Q: Which surface does this 70-residue minibinder cover on its target, an archaeal aminoglycoside phosphotransferase domain-containing protein?

Target: MLNDNRETILEAQRIMARLRLQIRKVRPKLVLTHGDANLANFMKDKQDRLYLTDWGDAGLGPAERDLFHFSGNQLGTFLKHYTRIRKDVEVSTPTFAFYYYRWALQEISDYSTRTFYLNRTVAEKRHSWEELKRWVPVINHTIPCLRT

Starting binder: MKTRAELIKNEDGTATLKAVIENNGITSYLLFEDKPAKVLRVLKVFKEAFPDLKLKIYPDSKDAEEVELD

Computed backbone of the complex, before any changes:
């Protein structure tokens, strides 16, 4: 299991390197991004206005930097609503995949560092690993790279 | 409405950044509280993204509570 996971991690890193080169050639529009736009960072005030908090990773980047969190079975519905509102942004599969792999590798790295201290992190590490493994076959078949 | 932000120094030494972003007909509300150095770094990113952002700076959170974003 660990040897299989290590080889998958290394392949994901190679895929990310190819995707980064592809993204640089496309030169995507840069917008304000949060960098960690998950549901835990949303808050409501007493006027029922929705705030996005915890901007410590904020930076200019492609919109996909924030969109990959919505990659589950609701992705089609989410993108339909997103593109209706943000008509100035085109979502691209290579950019989306890059940020998904980056997130998955970051999760694995963080939980690998923590495994000495917390047994519950095993389940979270397995989840991140399974997400990574789901993406690798799809990316290899569907995303063109510079040399293909 | 215009894109705007408030920068507030809190009594505990942290800073609060509140922003209202007007973009593409959508109003978005942003809130960030952290060490002043981090908050200022984030503010620079907001200003780069929205160069016409109007900024109000408050040395005391009590003053900021009396001034609401328009």
């Amino acid at each position: 299991m660990l040897n299989d996971n290590r080889e998958t991690i290394l392949e994901a890193q190679r895929i990310m390197a190819r995707l980064r080169l592809q993204i640089r050639k496309v030169r995507p529009k840069l917008v304000l991004t949060h960098g960690d736009a998950n549901l835990a960072n949303f808050m409501k005030d007493k006027q029922d206005r929705l705030y996005l908090t915890d901007w410590g990773d904020a930076g200019l980047g492609p919109a996909e930097r924030d969109l990959f969190h919505f990659s589950g079975n609701q992705l089609g519905t989410f993108l339909k609503h997103y593109t209706r509102i943000r008509k100035d942004v085109e979502v691209s599969t290579p950019t989306f995949a890059f940020y998904y792999y980056r997130w998955a590798l970051q999760e694995i790295s963080d939980y690998s560092t923590r495994t000495f201290y917390l047994n519950r992190t095993v389940a979270e590490k397995r989840h991140s690993w399974e997400e990574l493994k789901r993406w690798v076959p799809v990316i290899n078949h569907t995303i063109p790279c510079l040399r293909t | 409405m215009k894109t705007r932000a408030e920068l507030i120094k809190n009594e505990d030494g942290t800073a609060t950044l509140k922003a209202v972003i007007e973009n593409n007909g959508i109003t978005s509300y942003l809130l960030f509280e952290d060490k002043p150095a981090k908050v200022l770094r984030v503010l620079k990113v907001f200003k780069e993204a929205f160069p016409d952002l109007k900024l109000k700076i408050y040395p005391d959170s009590k003053d900021a509570e009396e001034v609401e974003l328009d």

A: It covers the target's strand around Leu52, the following loop with Trp55, and nearby Leu32 and Ile85. The binder's third strand pairs with that strand, while its helix lies over target Trp55, Leu32 and Ala58 to Leu60. All structures and outcomes here are computed, with no affinity measured. Each mutant is compared with the template, the best design so far.

Q: What happens with binder Leu30 to Val, Leu31 to Lys and Phe32 to Tyr, in the third strand?

A: The mutant ranks about level with the template, which stays. Val30 still meets target Trp55. Lys31 keeps the backbone pairing with target Leu52, leans on Tyr51 and makes a backbone hydrogen bond to Thr53. Tyr32 retains target Asp54 and Trp55 but loses Gly56.

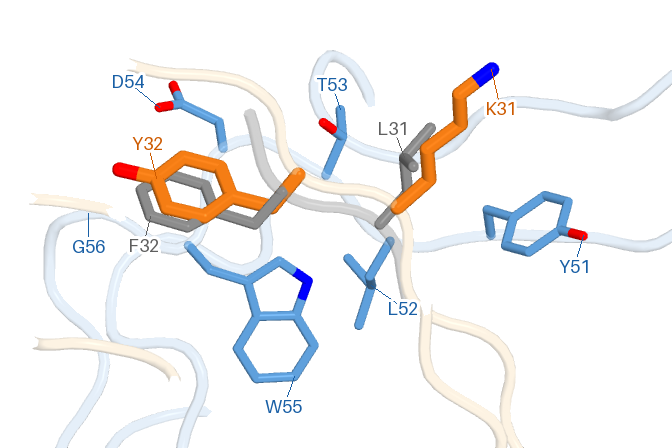
Leu31 to Lys and Phe32 to Tyr beside target Tyr51 to Gly56, with old side chains gray, new ones orange and target residues blue. Here and below, any dashes link polar atoms that lie close in one sampled model; some don't hold up in repeat predictions, and the text doesn't count them.

Q: And Asn23 to Leu in the second strand, Tyr29 to Phe in the third, and Phe46 to Glu in the helix?

A: This ranks far lower, with no reliable placement of the binder. In the template, Asn23 grazes target Arg86, Tyr29 lies against Arg49 and Tyr51, and Phe46 covers Leu32 and Trp55. A charge on that hydrophobic patch is a plausible cause, though no edit is isolated.

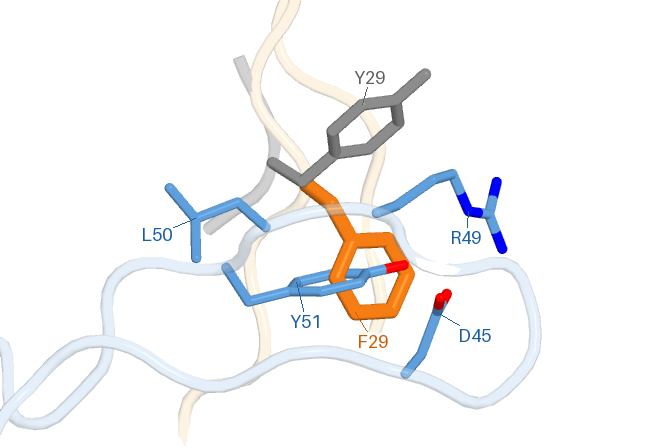
Tyr29 to Phe, laid onto the earlier pose, near target Arg49, Leu50 and Tyr51.

Q: What about Leu31 to Lys with Ala49 to Leu and Phe50 to Asn?

A: Predicted affinity decreases sharply, and the binder's position becomes uncertain. Ala49 in the helix and Phe50 in the following loop both originally touch target Leu32. Since Lys31 is tolerated in the first mutant, crowding at 49 or polarity at 50 seems more likely responsible.

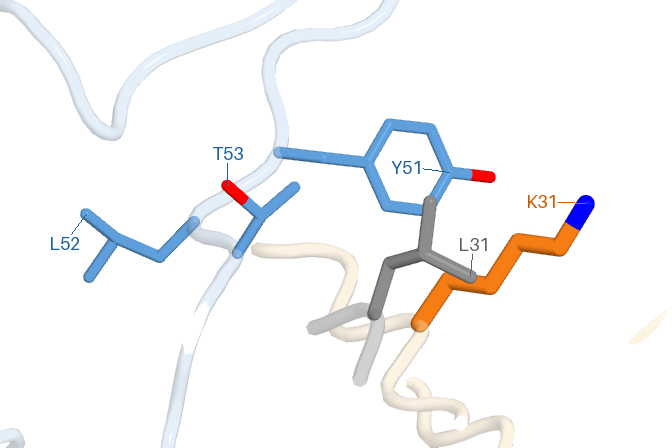
Leu31 to Lys beside target Tyr51, Leu52 and Thr53.

Q: How do Leu30 to Phe, Leu31 to Ile and Phe32 to Ser fare?

A: They score below the template. Phe30 adds target Leu52 to its Trp55 contact and Ile31 adds Tyr51, but Ser32 gives up Asp54 and Gly56. Losing the ring at 32 or adding bulk at 30 could outweigh those gains.

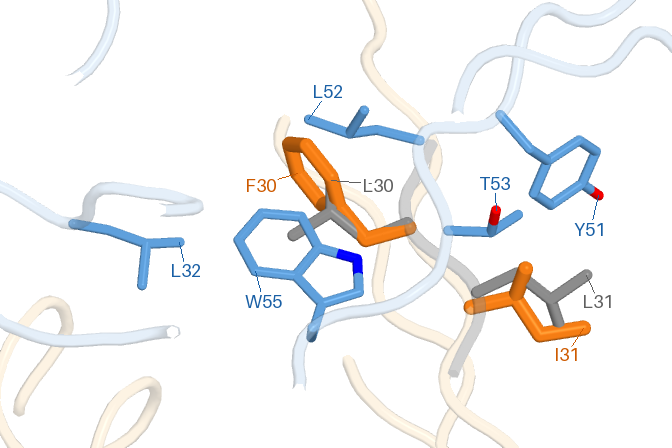
Leu31 to Ile and Leu30 to Phe near target Leu32, Tyr51, Leu52, Thr53 and Trp55.

Q: Suppose the edits are Asn23 to Ala, Val42 to Lys and Phe46 to Ser?

A: Computed binding goes down steeply, and the binder sits differently. Lys42 forms a salt bridge with target Asp110, while Ala23 and Ser46 find no lasting partner. Val42 and Phe46 both cover target Trp55 in the template, so making them polar probably removes a hydrophobic anchor.

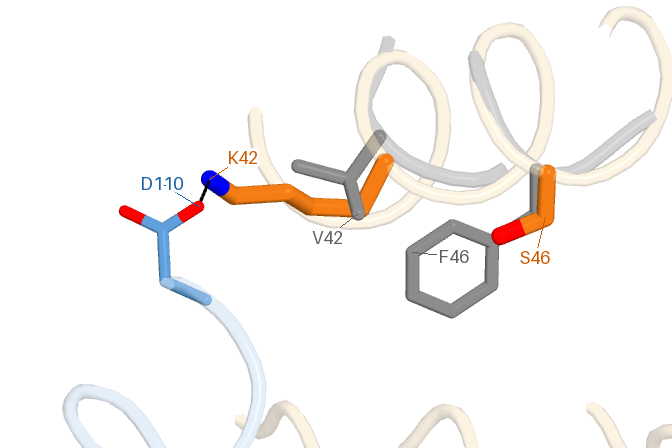
Val42 to Lys and Phe46 to Ser with target Asp110, the old binder laid onto the new pose.

Q: What does Val45 to Leu do alone?

A: The ranking is essentially unchanged, and the edit is not kept. Either hydrophobic side chain reaches from the helix to target Ala58 and Gly59.

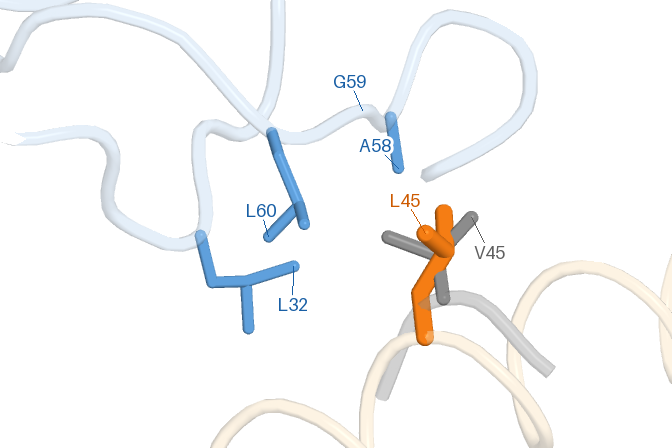
Val45 to Leu near target Leu32, Ala58, Gly59 and Leu60.

Q: And Leu30 to Ala?

A: Predicted affinity increases, and this mutant becomes the template. Both residues touch target Trp55, so the contacts alone do not explain the gain. A methyl group may let the strand settle more comfortably beside the large indole ring.

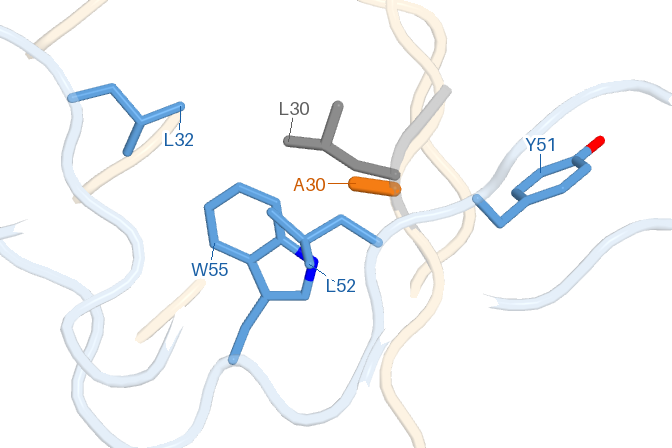
Leu30 to Ala near target Leu32, Tyr51, Leu52 and Trp55.

Q: With Ala30 in place, what comes of Tyr29 to Leu?

A: It scores on a par with the template. Leu29 likewise rests against target Arg49 and Tyr51 and pairs its backbone with Leu52, so the aromatic ring appears dispensable.

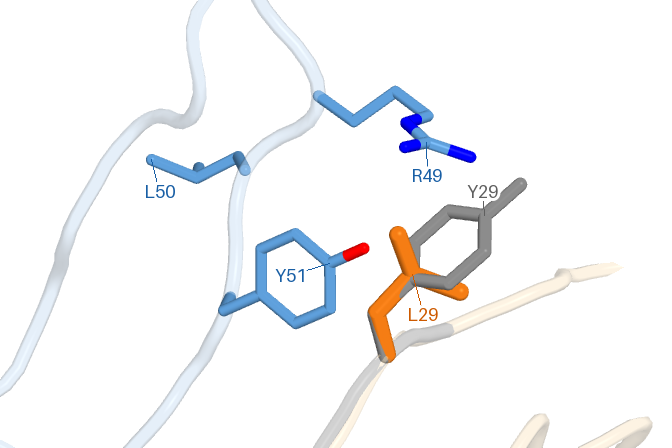
Tyr29 to Leu beside target Arg49, Leu50 and Tyr51.

Q: What about Ile21 to Phe in the second strand, with Leu31 to Phe and Glu48 to Asp?

A: Computed binding holds steady. Phe21 meets target Leu32 more fully than Ile21, and Phe31 adds Thr53, but the shorter Asp48 in the helix nearly loses Leu60. Binder Asn24 switches its hydrogen bond from target Asp88 to the Ile85 backbone. None of the edits is kept.

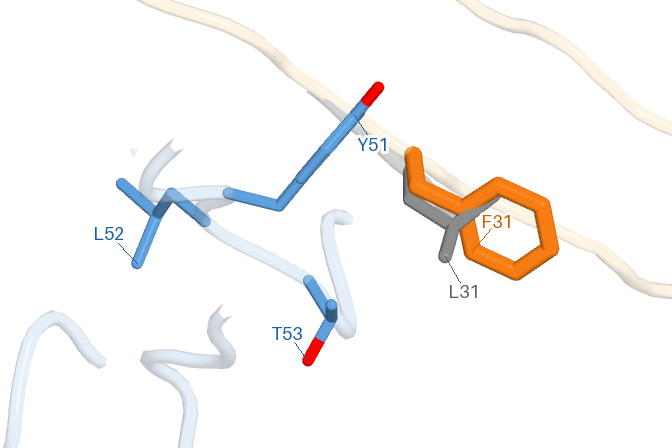
Leu31 to Phe beside target Tyr51, Leu52 and Thr53.

Q: How does Leu31 to Tyr compare?

A: It ranks alongside the template. The ring adds contact with target Tyr51 and Thr53, and the pairing with Leu52 persists. This position seems to contribute mainly through its backbone.

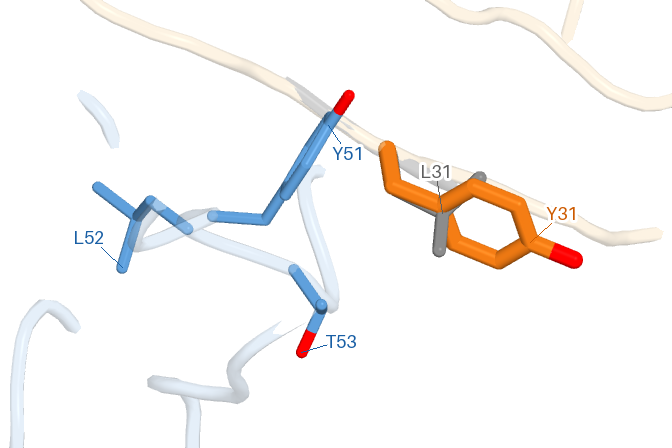
Leu31 to Tyr beside target Tyr51, Leu52 and Thr53.

Q: And reversing a charge, Glu48 to Arg?

A: Predicted affinity stays about the same. Glu48 lies against target Leu60, whereas Arg48 only brushes it, suggesting that neither the contact nor the sign of the charge matters much.

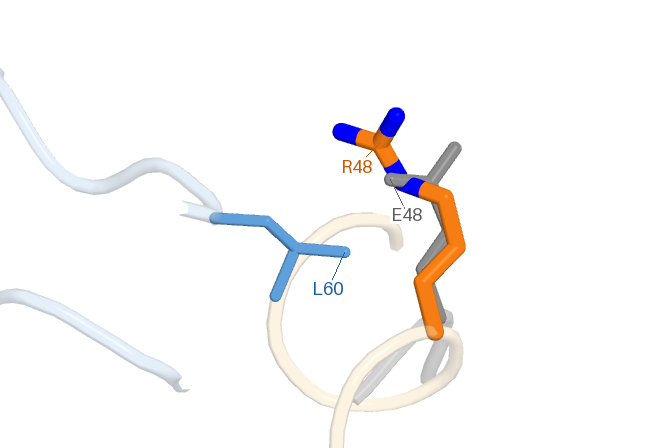
Glu48 to Arg near target Leu60.

Q: What follows from Phe50 to Met?

A: The mutant scores about even with the template. Methionine, still hydrophobic, makes only glancing contact with target Leu32, and binder Asn24 loses its hydrogen bond to Asp88. Neither interaction looks essential.

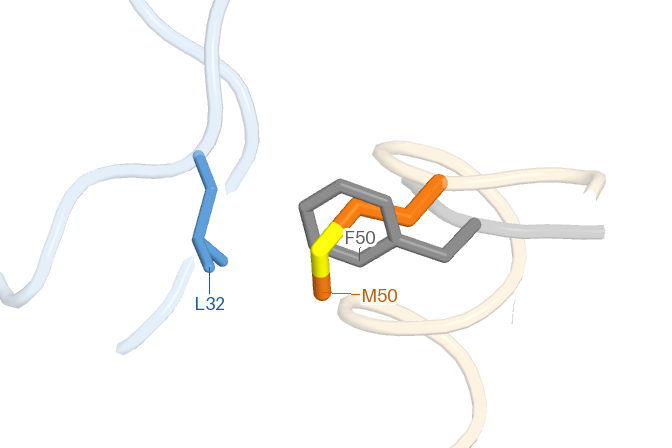
Phe50 to Met near target Leu32.

Q: What about Leu31 to Arg, Phe32 to Leu and Glu48 to Asp?

A: Computed binding goes down. Arg31 gains contact with target Tyr51 and backbone hydrogen bonds to Thr53 and Asp54, but Leu32 of the binder misses target Gly56, and Asp48 slips from Leu60. Asp48 is tolerated earlier and position 31 is permissive, so the lost ring is the likeliest cause. Gly56 alone cannot explain it, since Tyr32 also misses it in the first mutant.

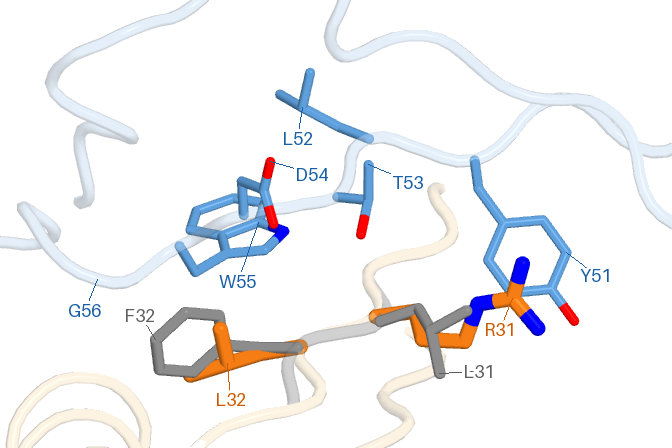
Leu31 to Arg and Phe32 to Leu beside target Tyr51 to Gly56.

Q: And Lys18 to Trp in the second strand, with Tyr29 to Ile and Phe32 to Tyr?

A: This ranks much lower, and the binder shifts. Ile29 keeps only target Tyr51, both 29 and 31 lose their pairing with Leu52, and Ala30 leaves Trp55. Tyr32 loses target Asp54, while neither residue at 18 engages the target consistently. The broken strand pairing probably explains the drop, but which edit triggers it is unclear.

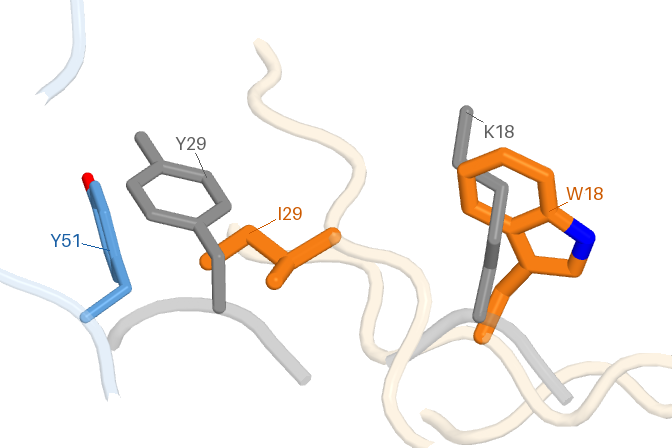
Tyr29 to Ile and Lys18 to Trp with target Tyr51, the old binder laid onto the new pose.

Q: What does Ile26 to Val do, in the third strand?

A: It leaves the ranking about where it is. In this template Ile26 only skims target Ile85 and Arg86. Valine sits more firmly against Ile85, but the template stays.

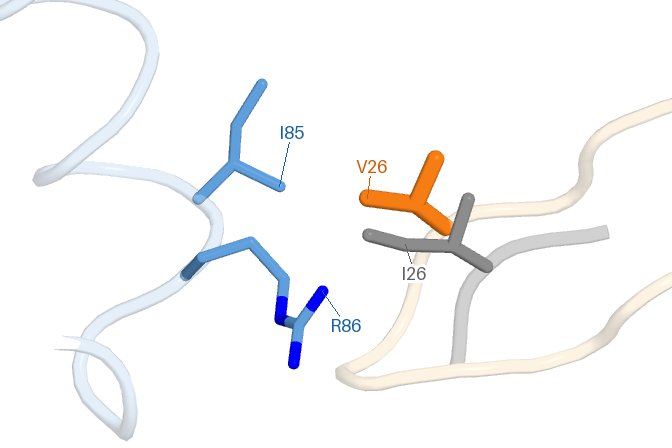
Ile26 to Val near target Ile85 and Arg86.

Q: And Asn23 to Ile, Ile26 to Val and Val45 to Leu together?

A: This mutant scores above the template and replaces it. Where Asn23 grazes target Arg86, Ile23 nestles against both Ile85 and Arg86. Val26 also meets Ile85, and Leu45 keeps Ala58 and Gly59. Binder Asn24 trades target Asp88 for the Ile85 backbone, Arg41 gains a hydrogen bond to the Ala58 backbone, and Phe50 leaves target Leu32. Val26 and Leu45 each change little alone, so Ile23 may help by extending hydrophobic cover, but the gain could require the combination.

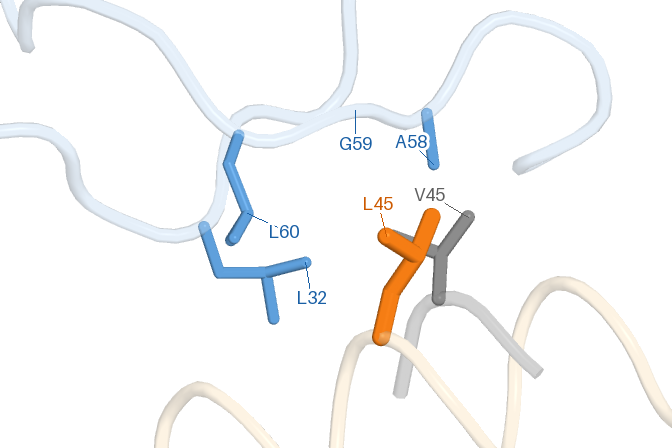
Val45 to Leu near target Leu32, Ala58, Gly59 and Leu60.

Q: Which design is best overall?

A: That one, carrying Ile23, Val26, Ala30 and Leu45. It ranks far higher than the start, and its interface is predicted with confidence.

Its sequence: MKTRAELIKNEDGTATLKAVIEINGVTSYALFEDKPAKVLRVLKLFKEAFPDLKLKIYPDSKDAEEVELD

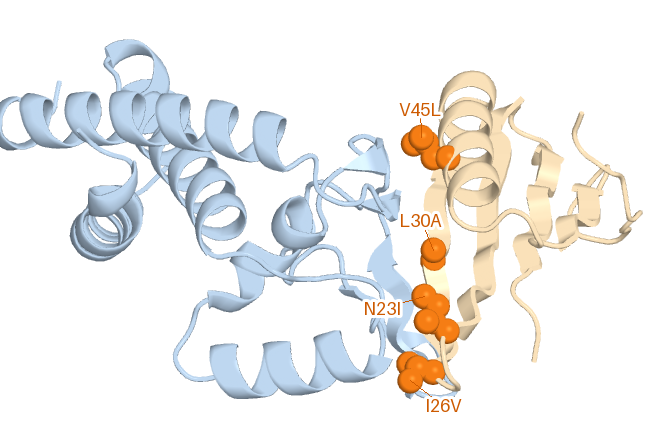
The whole final complex, with the target pale blue, the binder pale orange and side chains that differ from the start as orange spheres.

Q: What does this target want from a binder?

A: The predictions favor a strand paired with target Leu52 through the backbones of binder 29 and 31, and hydrophobic cover for target Trp55 and Leu32. Around Trp55, that means small Ala30, an aromatic ring at 32, and nonpolar Val42 and Phe46, with Ala49 beside target Leu32. They also favor Ile23 and Val26 against target Ile85, together with Leu45 over Ala58 and Gly59. Binder Asn24 and Arg41 supply hydrogen bonds to the target's backbone. Position 29 accepts tyrosine or leucine, while 31 and 48 tolerate varied side chains.

The things to avoid, inferred from mutants with several edits, are polar or charged residues at 42 and 46, bulk at 30, losing the ring at 32, combining a larger 49 with a polar 50, and anything that disrupts the strand pairing.